A tryptophan in a loop near the N-terminus was the most distinctive residue of this site, which also took in a leucine-bearing helix and several aspartates. The target was a lipocalin/cytosolic fatty-acid binding domain-containing protein from Dikarya, and the binder an 88-residue helical minibinder. All structures and effects on binding described here were computed, not measured.

Target sequence: MRPSLATFLLSGVLASSAVPSTWDGECFYPAADIGFELDSYLGRWYQVAGTIAPFTAGCKCIFAEYQLNDNGTVQVNNTCEAQGAPVNILGSAAPAHPSYGAAGVFRVQFPGQPGPSCHGPNYIVQDYTGDVAIVQSNNFSTLFVLSREQRPPAAVLDAWIERAGLLGSDLKQVVKTDQEGCAFT

Starting binder: RPKKKMEKILRKLRRMMKGMRKHPNEEDEDTMEEMEELFEEMESLVNSLGDSDSDDDEEIEEKFQELMRKFMEKKQKFTRRYRDEYKQ

Backbone model:
């Protein structure tokens, strides 16, 4: 996709660079929360709801741990309890190109898994309060509702799930994560 | 096959707008009306894509991108309001 001379107005608007790109001719990218700050996002997050991913199918007690690497990428360590035993997968997150958003947009990759099929971010923090994060993928394909608190009150969790629907998720695909009786968290 | 991809995204955006209507208020109604107008314009552009003049397809895709950007700006105003209420 390249701008033409006949689209100077569009090029001028894009040159302001305050507006993130949300459609690249192939994929759609929800906009990230402009209030996202990486330093405050690091550490442990419990998944309290989301879509079922292949790695986490059949898992309970799902959580993620994010650490900043020396090279500016983020180590991603996703852990869950499967059939009574802990399992984890290590990956990395790199900031996506700034045209997709100034902050809160990443490309997450795990060894041994197919890479993202889209050119832009596959990890987009759509809403971030410091205690809860709504994380969306391109094309609304996957959702994580992450919480600093492992077992938030049910009414609070329901409100967060409803918010994910407002942000574009198909709630028929969203399940609450089992965070009870966790042996390794 | 950009038409089919755009149609898929528009279906998801329609689902999102349906969810947003569950929480109306006076400011939200104006935002929802603006978003609906932008959505209908995007639908019209997608319906014209690939049916006739291929020279117009690039301009249609560029206009679609602009409309989507405006749509998402309106959506961000809406979702920011709900985040503030949620933080109580």
């Amino acid at each position: 996709m390249r701008p033409s001379l006949a689209t100077f107005l569009l090029s001028g608007v894009l040159a302001s660079s305050a507006v993130p790109s949300t459609w690249d001719g192939e994929c759609f990218y929800p906009a990230a929360d402009i209030g996202f700050e990486l330093d405050s996002y690091l550490g442990r997050w419990y998944q309290v709801a989301g879509t079922i991913a292949p790695f986490t199918a059949g898992c309970k007690c799902i959580f993620a741990e994010y650490q900043l690497n020396d090279n500016g990428t983020v180590q991603v360590n996703n852990t869950c309890e499967a059939q009574g035993a802990p399992v984890n997968i290590l990956g990395s997150a790199a900031p996506a190109h700034p045209s997709y958003g100034a902050a809160g947009v990443f490309r997450v990759q795990f060894p041994g898994q197919p890479g993202p099929s889209c050119h832009g971010p596959n990890y987009i923090v759509q809403d971030y309060t410091g205690d809860v994060a709504i994380v969306q993928s391109n094309n609304f394909s996957t959702l994580f509702v992450l919480s600093r608190e492992q077992r938030p009150p049910a009414a609070v969790l329901d409100a967060w799930i409803e918010r994910a629907g407002l942000l574009g998720s198909d709630l028929k695909q969203v399940v609450k994560t089992d965070q009870e009786g966790c042996a390794f968290t | 096959r950009p038409k089919k991809k755009m149609e898929k995204i528009l279906r998801k955006l329609r689902r999102m707008m349906k969810g947003m209507r569950k929480h109306p208020n006076e400011e939200d109604e104006d935002t929802m009306e603006e978003m609906e107008e932008l959505f209908e314009e995007m639908e019209s552009l997608v319906n014209s894509l690939g049916d006739s003049d291929s020279d117009d397809d690039e301009e249609i895709e560029e206009k679609f991108q602009e409309l989507m950007r405006k749509f998402m700006e309106k959506k961000q105003k809406f979702t920011r309001r709900y985040r503030d209420e949620y933080k109580q």

The starting binder used its first and third helices to reach the target's Trp23 and Phe28, the loop around Phe140, and the helix ending in Leu166 and Leu167.

Following Lys75His, in the binder's third helix, the target was predicted to be bound far better than by the starting design. The lysine had rested against target Leu167 and hydrogen-bonded to its backbone. Histidine stayed against Leu167 but bonded to the backbone of Leu166 instead, while binder Met16 took over from Leu13 against target Phe140. A compact ring that can donate a hydrogen bond probably suited this helix end better than a flexible, charged chain. The mutation was carried forward.

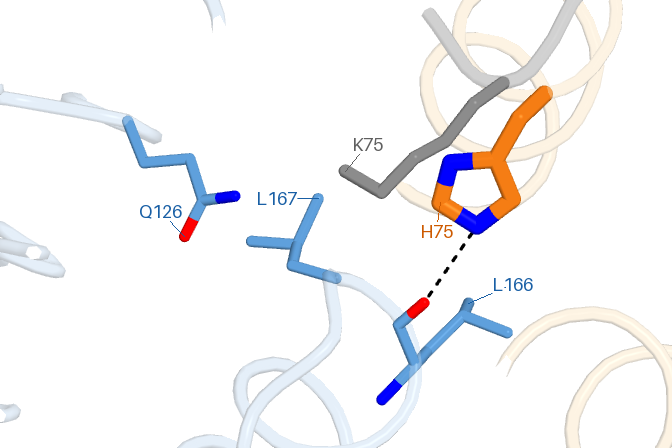
Lys75His beside target Gln126, Leu166 and Leu167, with the old side chain gray, the new one orange and target residues blue. Dashes in these pictures mark polar contacts in a single prediction; the discussion ignores those that don't recur across predictions.

Modeling suggested that, with Tyr86Phe, the binder retained about the affinity of the best design so far. Both rings, at the end of the third helix, lay against target Ala159 and Arg163, so the hydroxyl seemed to contribute little. Tyrosine stayed.

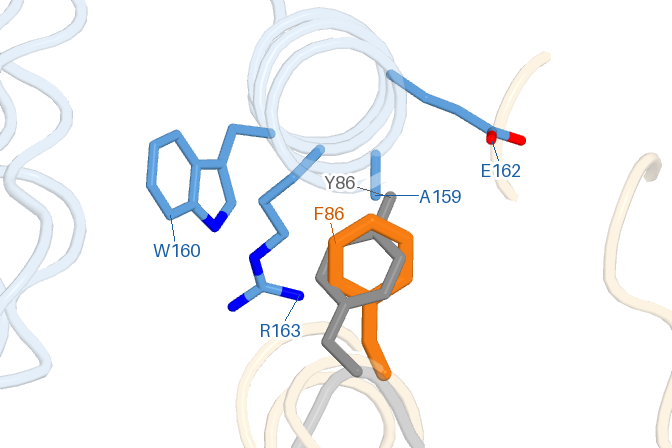
Tyr86Phe with target Ala159, Trp160, Glu162 and Arg163.

Predicted affinity after Lys5Arg, in the first helix, was essentially unchanged. Lysine had formed a salt bridge with target Glu26, whereas arginine hydrogen-bonded to the backbone of Gly25 and Glu26. One polar interaction apparently stood in for another, and the mutation was not kept.

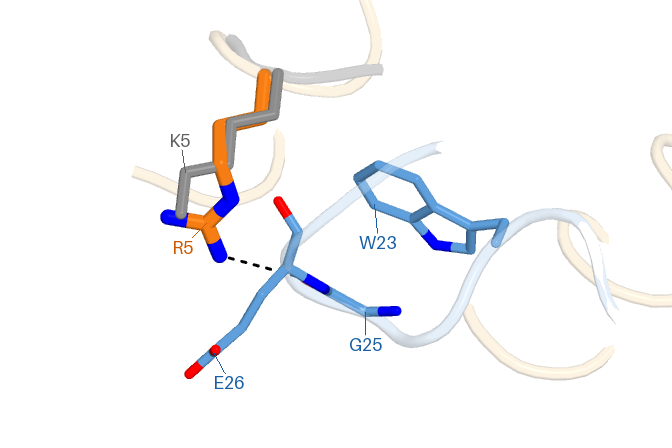
Lys5Arg with target Trp23, Gly25 and Glu26.

With Glu61Lys and Arg83Lys together in the third helix, affinity was expected to increase. Glu61 had no stable partner, and its replacement only grazed target Trp23, which binder Met68 now also contacted. Lys83 preserved the arginine's salt bridges to target Asp33 and Asp127 and its hydrogen bond to the Tyr128 backbone. It still touched target Arg163, but without the close approach of positive charges. Reduced repulsion was a plausible explanation, though neither mutation was tested alone. Both entered the best design so far.

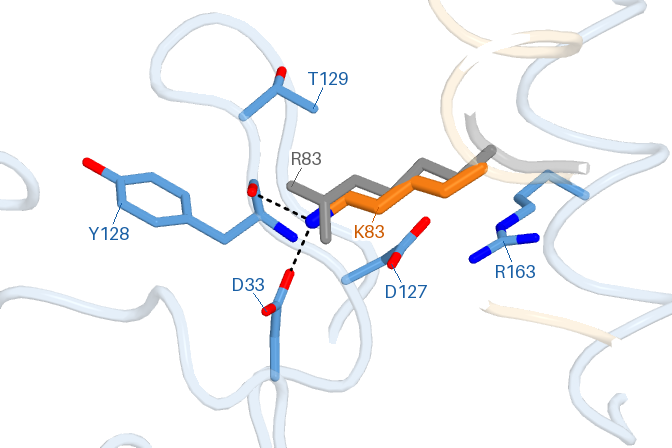
Arg83Lys with target Asp33, Asp127, Tyr128 and Arg163.

His75Gln with Arg80Gln appeared highly detrimental to predicted binding. Gln75 only brushed target Leu166 and Leu167, giving up the histidine's backbone hydrogen bond and close fit. Position 80, further along the same helix, had no lasting target contact with either side chain. That made the missing histidine the likelier cause, although the pair could not be separated. Both mutations were dropped.

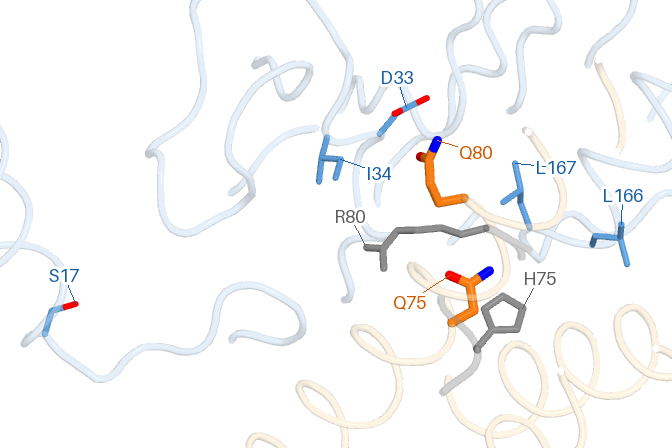
His75Gln and Arg80Gln with target Asp33, Ile34, Leu166 and Leu167.

The Met16Glu design was set against the best design so far, and its computed binding was far inferior. This first-helix methionine had nestled among target Phe28, Phe140 and Gly168. With glutamate, the binder could not be placed reliably, so there were no new contacts to interpret. Burying a carboxylate beside aromatic rings would presumably cost hydration with little in return. Methionine remained.

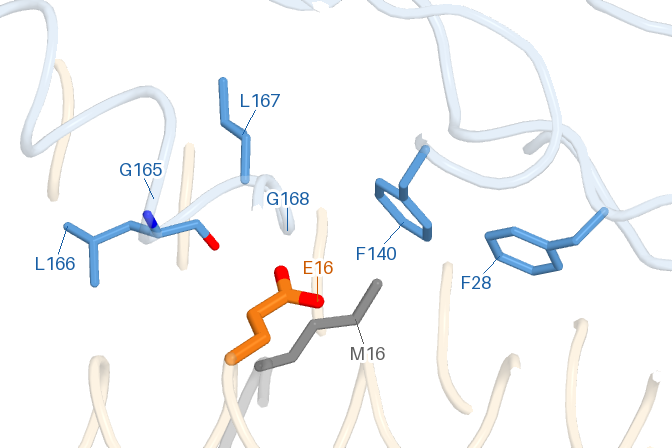
Met16Glu with target Phe28, Phe140, Leu167 and Gly168.

Following Lys12Leu, a helical turn away, the target was predicted to be bound about as well as before. Lysine had leaned on target Asn139 and Phe140, while leucine touched Phe28 and Phe140. The lysine's hydrocarbon stem may already have supplied what this aromatic patch needed, and it was retained.

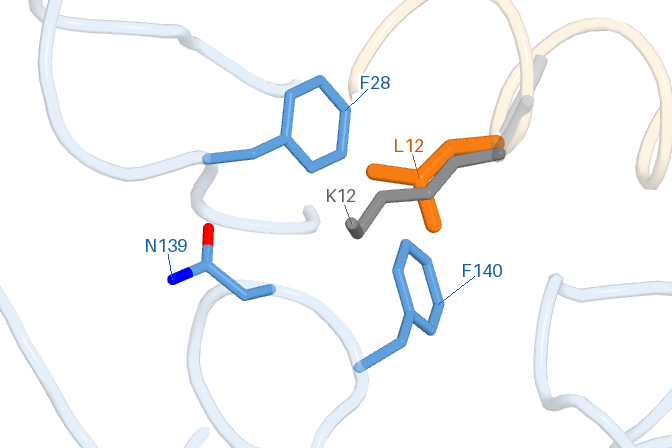
Lys12Leu with target Phe28, Asn139 and Phe140.

Modeling suggested that, upon Ile9Tyr and Thr79Asp, the binder lost a great deal of affinity. In the first helix, Tyr9 kept the isoleucine's contacts with target Trp23 and Phe28 and added hydrogen bonds to Asn139 and the backbone of Glu26 and Phe28. In the third, Asp79 gained a salt bridge to target Arg163 but surrendered the threonine's contacts with Leu166 and Leu167 and a backbone hydrogen bond to Arg163. Binder Lys83 also lost its bond to target Tyr128. Charge beside the leucines, extra bulk at position 9, or both may have outweighed the new polar bonds. Neither mutation was kept.

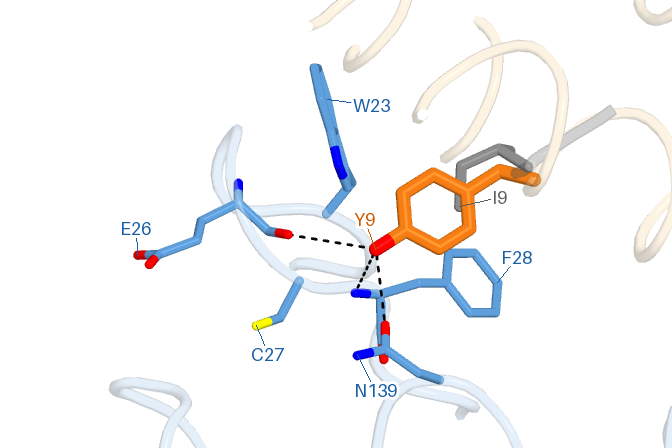
Ile9Tyr with target Trp23, Glu26, Cys27, Phe28 and Asn139.

Gln76Asn appeared inconsequential for modelled binding. The third-helix glutamine had touched target Pro20 and hydrogen-bonded to the Ser21 backbone, whereas the shorter asparagine merely skimmed Ala31. Those loop contacts seemed dispensable, but with no gain, glutamine stayed.

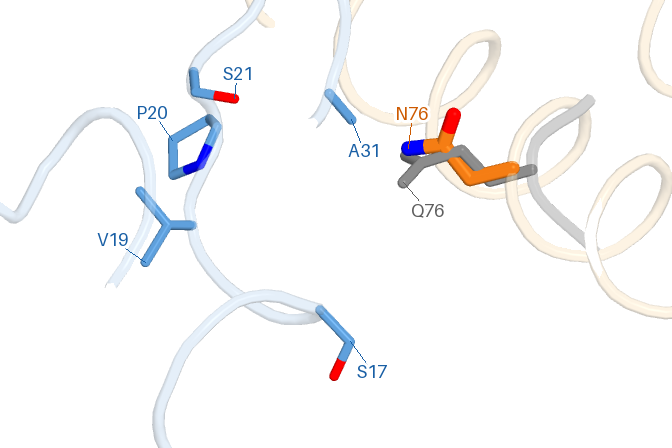
Gln76Asn with target Pro20, Ser21 and Ala31.

Compared with the best design so far, the Arg15Met design showed inferior predicted binding. From the first helix, arginine had hydrogen-bonded to the backbone of target Gly168 and lain along Ser169 and Asp170. Methionine kept only the Asp170 contact. Its side chain cannot donate a hydrogen bond, which probably mattered against this polar loop, and the mutation was discarded.

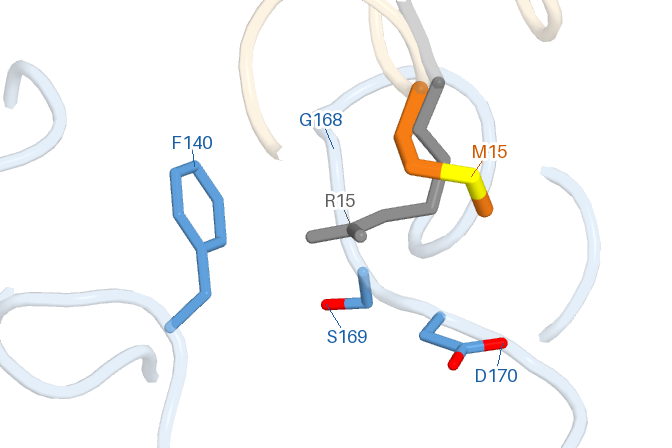
Arg15Met with target Gly168, Ser169 and Asp170.

Following Met16Ala and Tyr86Val, the target was expected to be bound far worse. Alanine no longer reached target Phe28 or Phe140 and made only glancing contact around Gly168. Valine kept the tyrosine's contacts with target Ala159 and Arg163 and exchanged Glu162 for Trp160. A gap left by methionine would fit the Met16Glu result, but losing the ring at position 86 could also have contributed. Both were left behind.

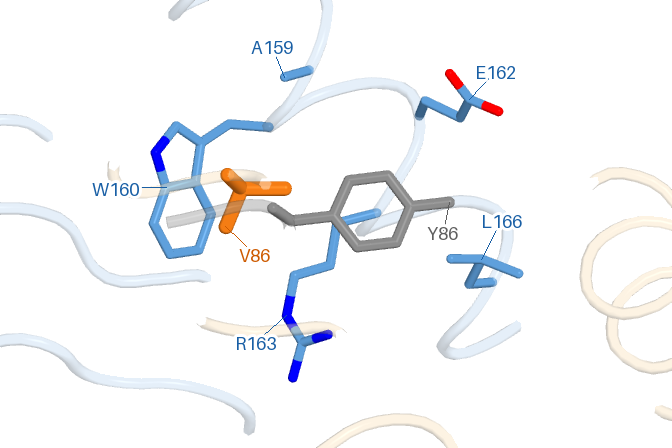
Tyr86Val with target Ala159, Trp160, Glu162 and Arg163.

Modeling suggested that the binder retained its affinity upon Ile9Leu. Both isomers sat against target Trp23 and Phe28, so the branching of this aliphatic side chain seemed unimportant. Isoleucine was kept.

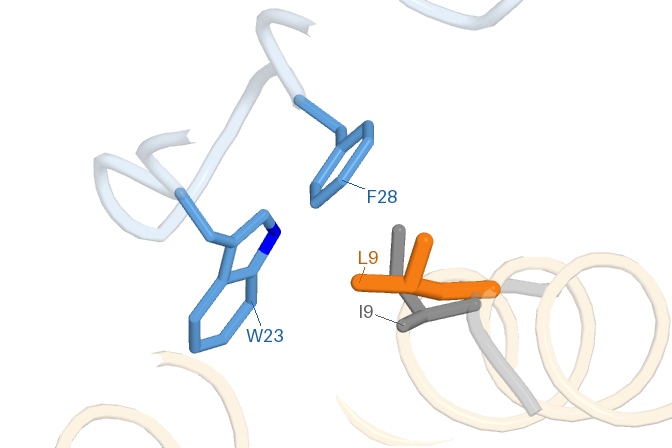
Ile9Leu with target Trp23 and Phe28.

Computed affinity after Lys12Arg and Phe78Ala was reduced. Arg12 stayed against target Phe140 but lost Asn139, and Ala78, in the third helix, could not reach target Leu166 as the phenylalanine had. Since position 12 had tolerated leucine, the lost hydrophobic cover over Leu166 was the stronger suspect, though unproven. The pair was not adopted.

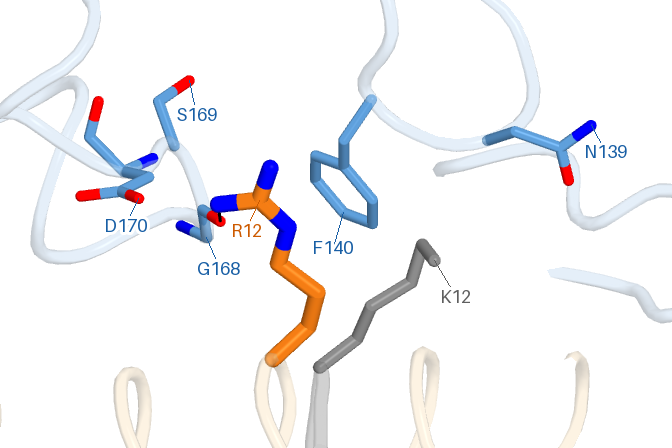
Lys12Arg with target Asn139, Phe140 and Asp170.

With Phe64Tyr, in the third helix, affinity was predicted to stay put. Either ring rested on target Trp23, and the added hydroxyl found no bonding partner on the target. A new hydrogen bond from binder Gln76 to the target's Ala32 backbone brought no evident benefit, and phenylalanine remained.

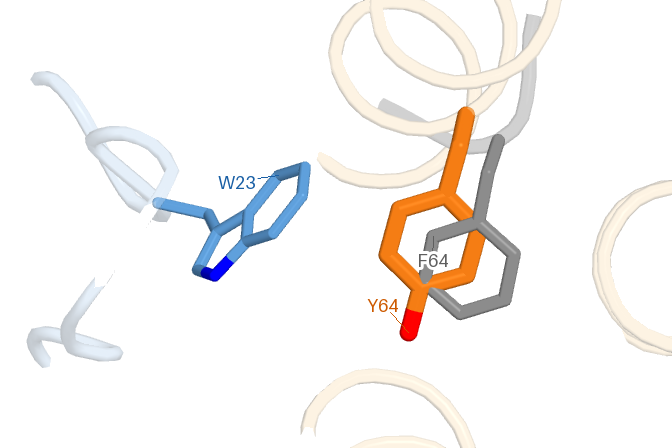
Phe64Tyr with target Trp23.

Gln65Arg with Lys83Glu appeared detrimental to computed binding. Arg65, in the third helix, reproduced the glutamine's contact and backbone hydrogen bond with target Trp23. Glu83, however, lost the salt bridges to target Asp33 and Asp127 and the bond to Tyr128, and put its negative charge near Asp33. The charge reversal was the probable cause, and neither mutation was retained.

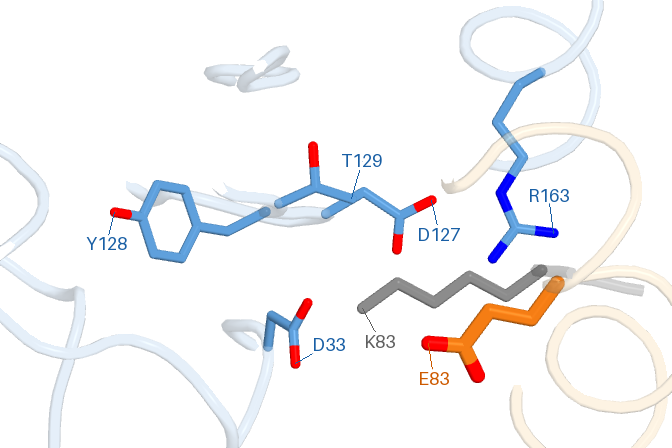
Lys83Glu with target Asp33, Asp127, Tyr128 and Arg163.

The Lys87Tyr design was set against the best design so far, and its predicted binding was superior. In the binder's C-terminal loop, lysine had touched only target Thr129. Tyrosine kept that contact, hydrogen-bonded to Asp127 and settled against Val132, Trp160 and Arg163. A broad ring with a polar tip seemed well matched to this mixed surface between the target's strands and helix. The mutation was carried forward.

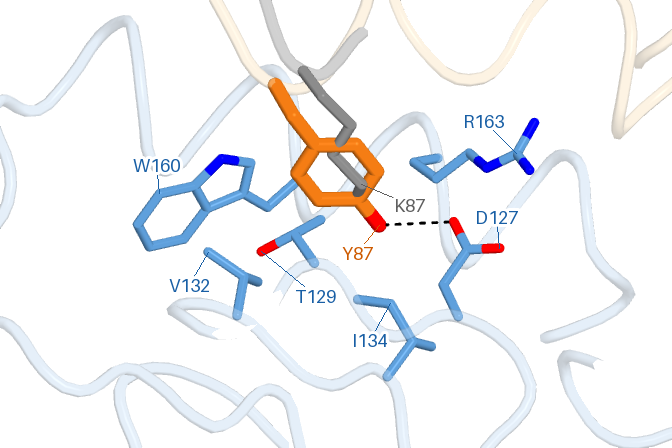
Lys87Tyr with target Asp127, Thr129, Val132, Trp160 and Arg163.

Following Arg15Gln and Met72Phe, the target was predicted to be bound about as well as by the best design so far. Gln15 lost the arginine's contact with target Asp170 but hydrogen-bonded to the backbone of Gly168 and Ser169, consistent with a donor mattering more than charge there. In the third helix, Phe72 kept the methionine's contact with target Phe28 and traded Ser21 for Thr22. The two effects might have offset each other, and neither mutation was kept.

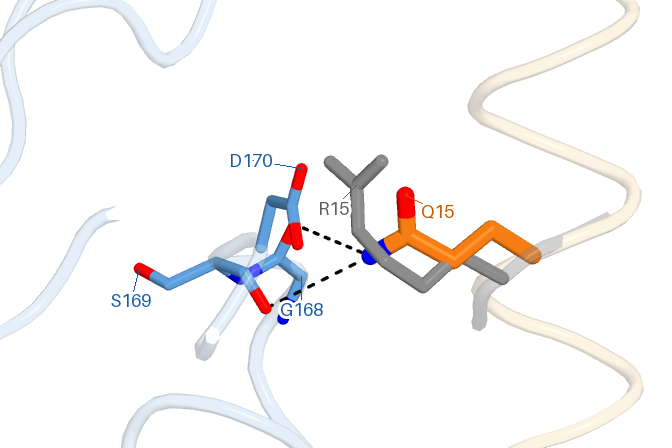
Arg15Gln with target Gly168, Ser169 and Asp170.

The best design overall carried Glu61Lys, Lys75His, Arg83Lys and Lys87Tyr. It was predicted to bind far better than the starting binder, with a confidently modelled interface.

Final binder: RPKKKMEKILRKLRRMMKGMRKHPNEEDEDTMEEMEELFEEMESLVNSLGDSDSDDDEEIKEKFQELMRKFMEKHQKFTRRYKDEYYQ

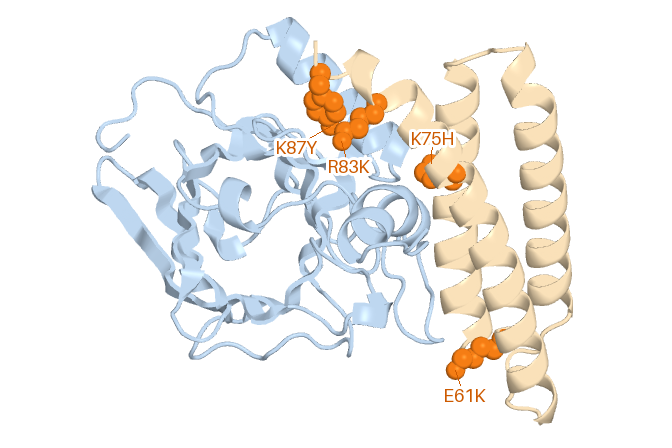
The final complex, with the target pale blue, the binder pale orange and the side chains that differ from the start as orange spheres.

For this target, the predictions favored histidine at binder position 75 against the target's Leu166 and Leu167, and methionine at 16 reaching toward Phe140. They also favored tyrosine at 87 between target Asp127 and Trp160, and a hydrogen-bond donor at 15 for the Gly168 backbone. Paired mutations pointed, less firmly, to lysine at 83 beside the target's aspartates, and to keeping binder Phe78 and Thr79 over its leucines. Binder positions 5, 9, 12, 64, 76 and 86 each accepted a substitution with no clear predicted change. The changes to avoid were a negative charge at 16 and loss of the donor at 15, and probably also alanine at 16 or 78, glutamine at 75, and acidic side chains at 79 or 83.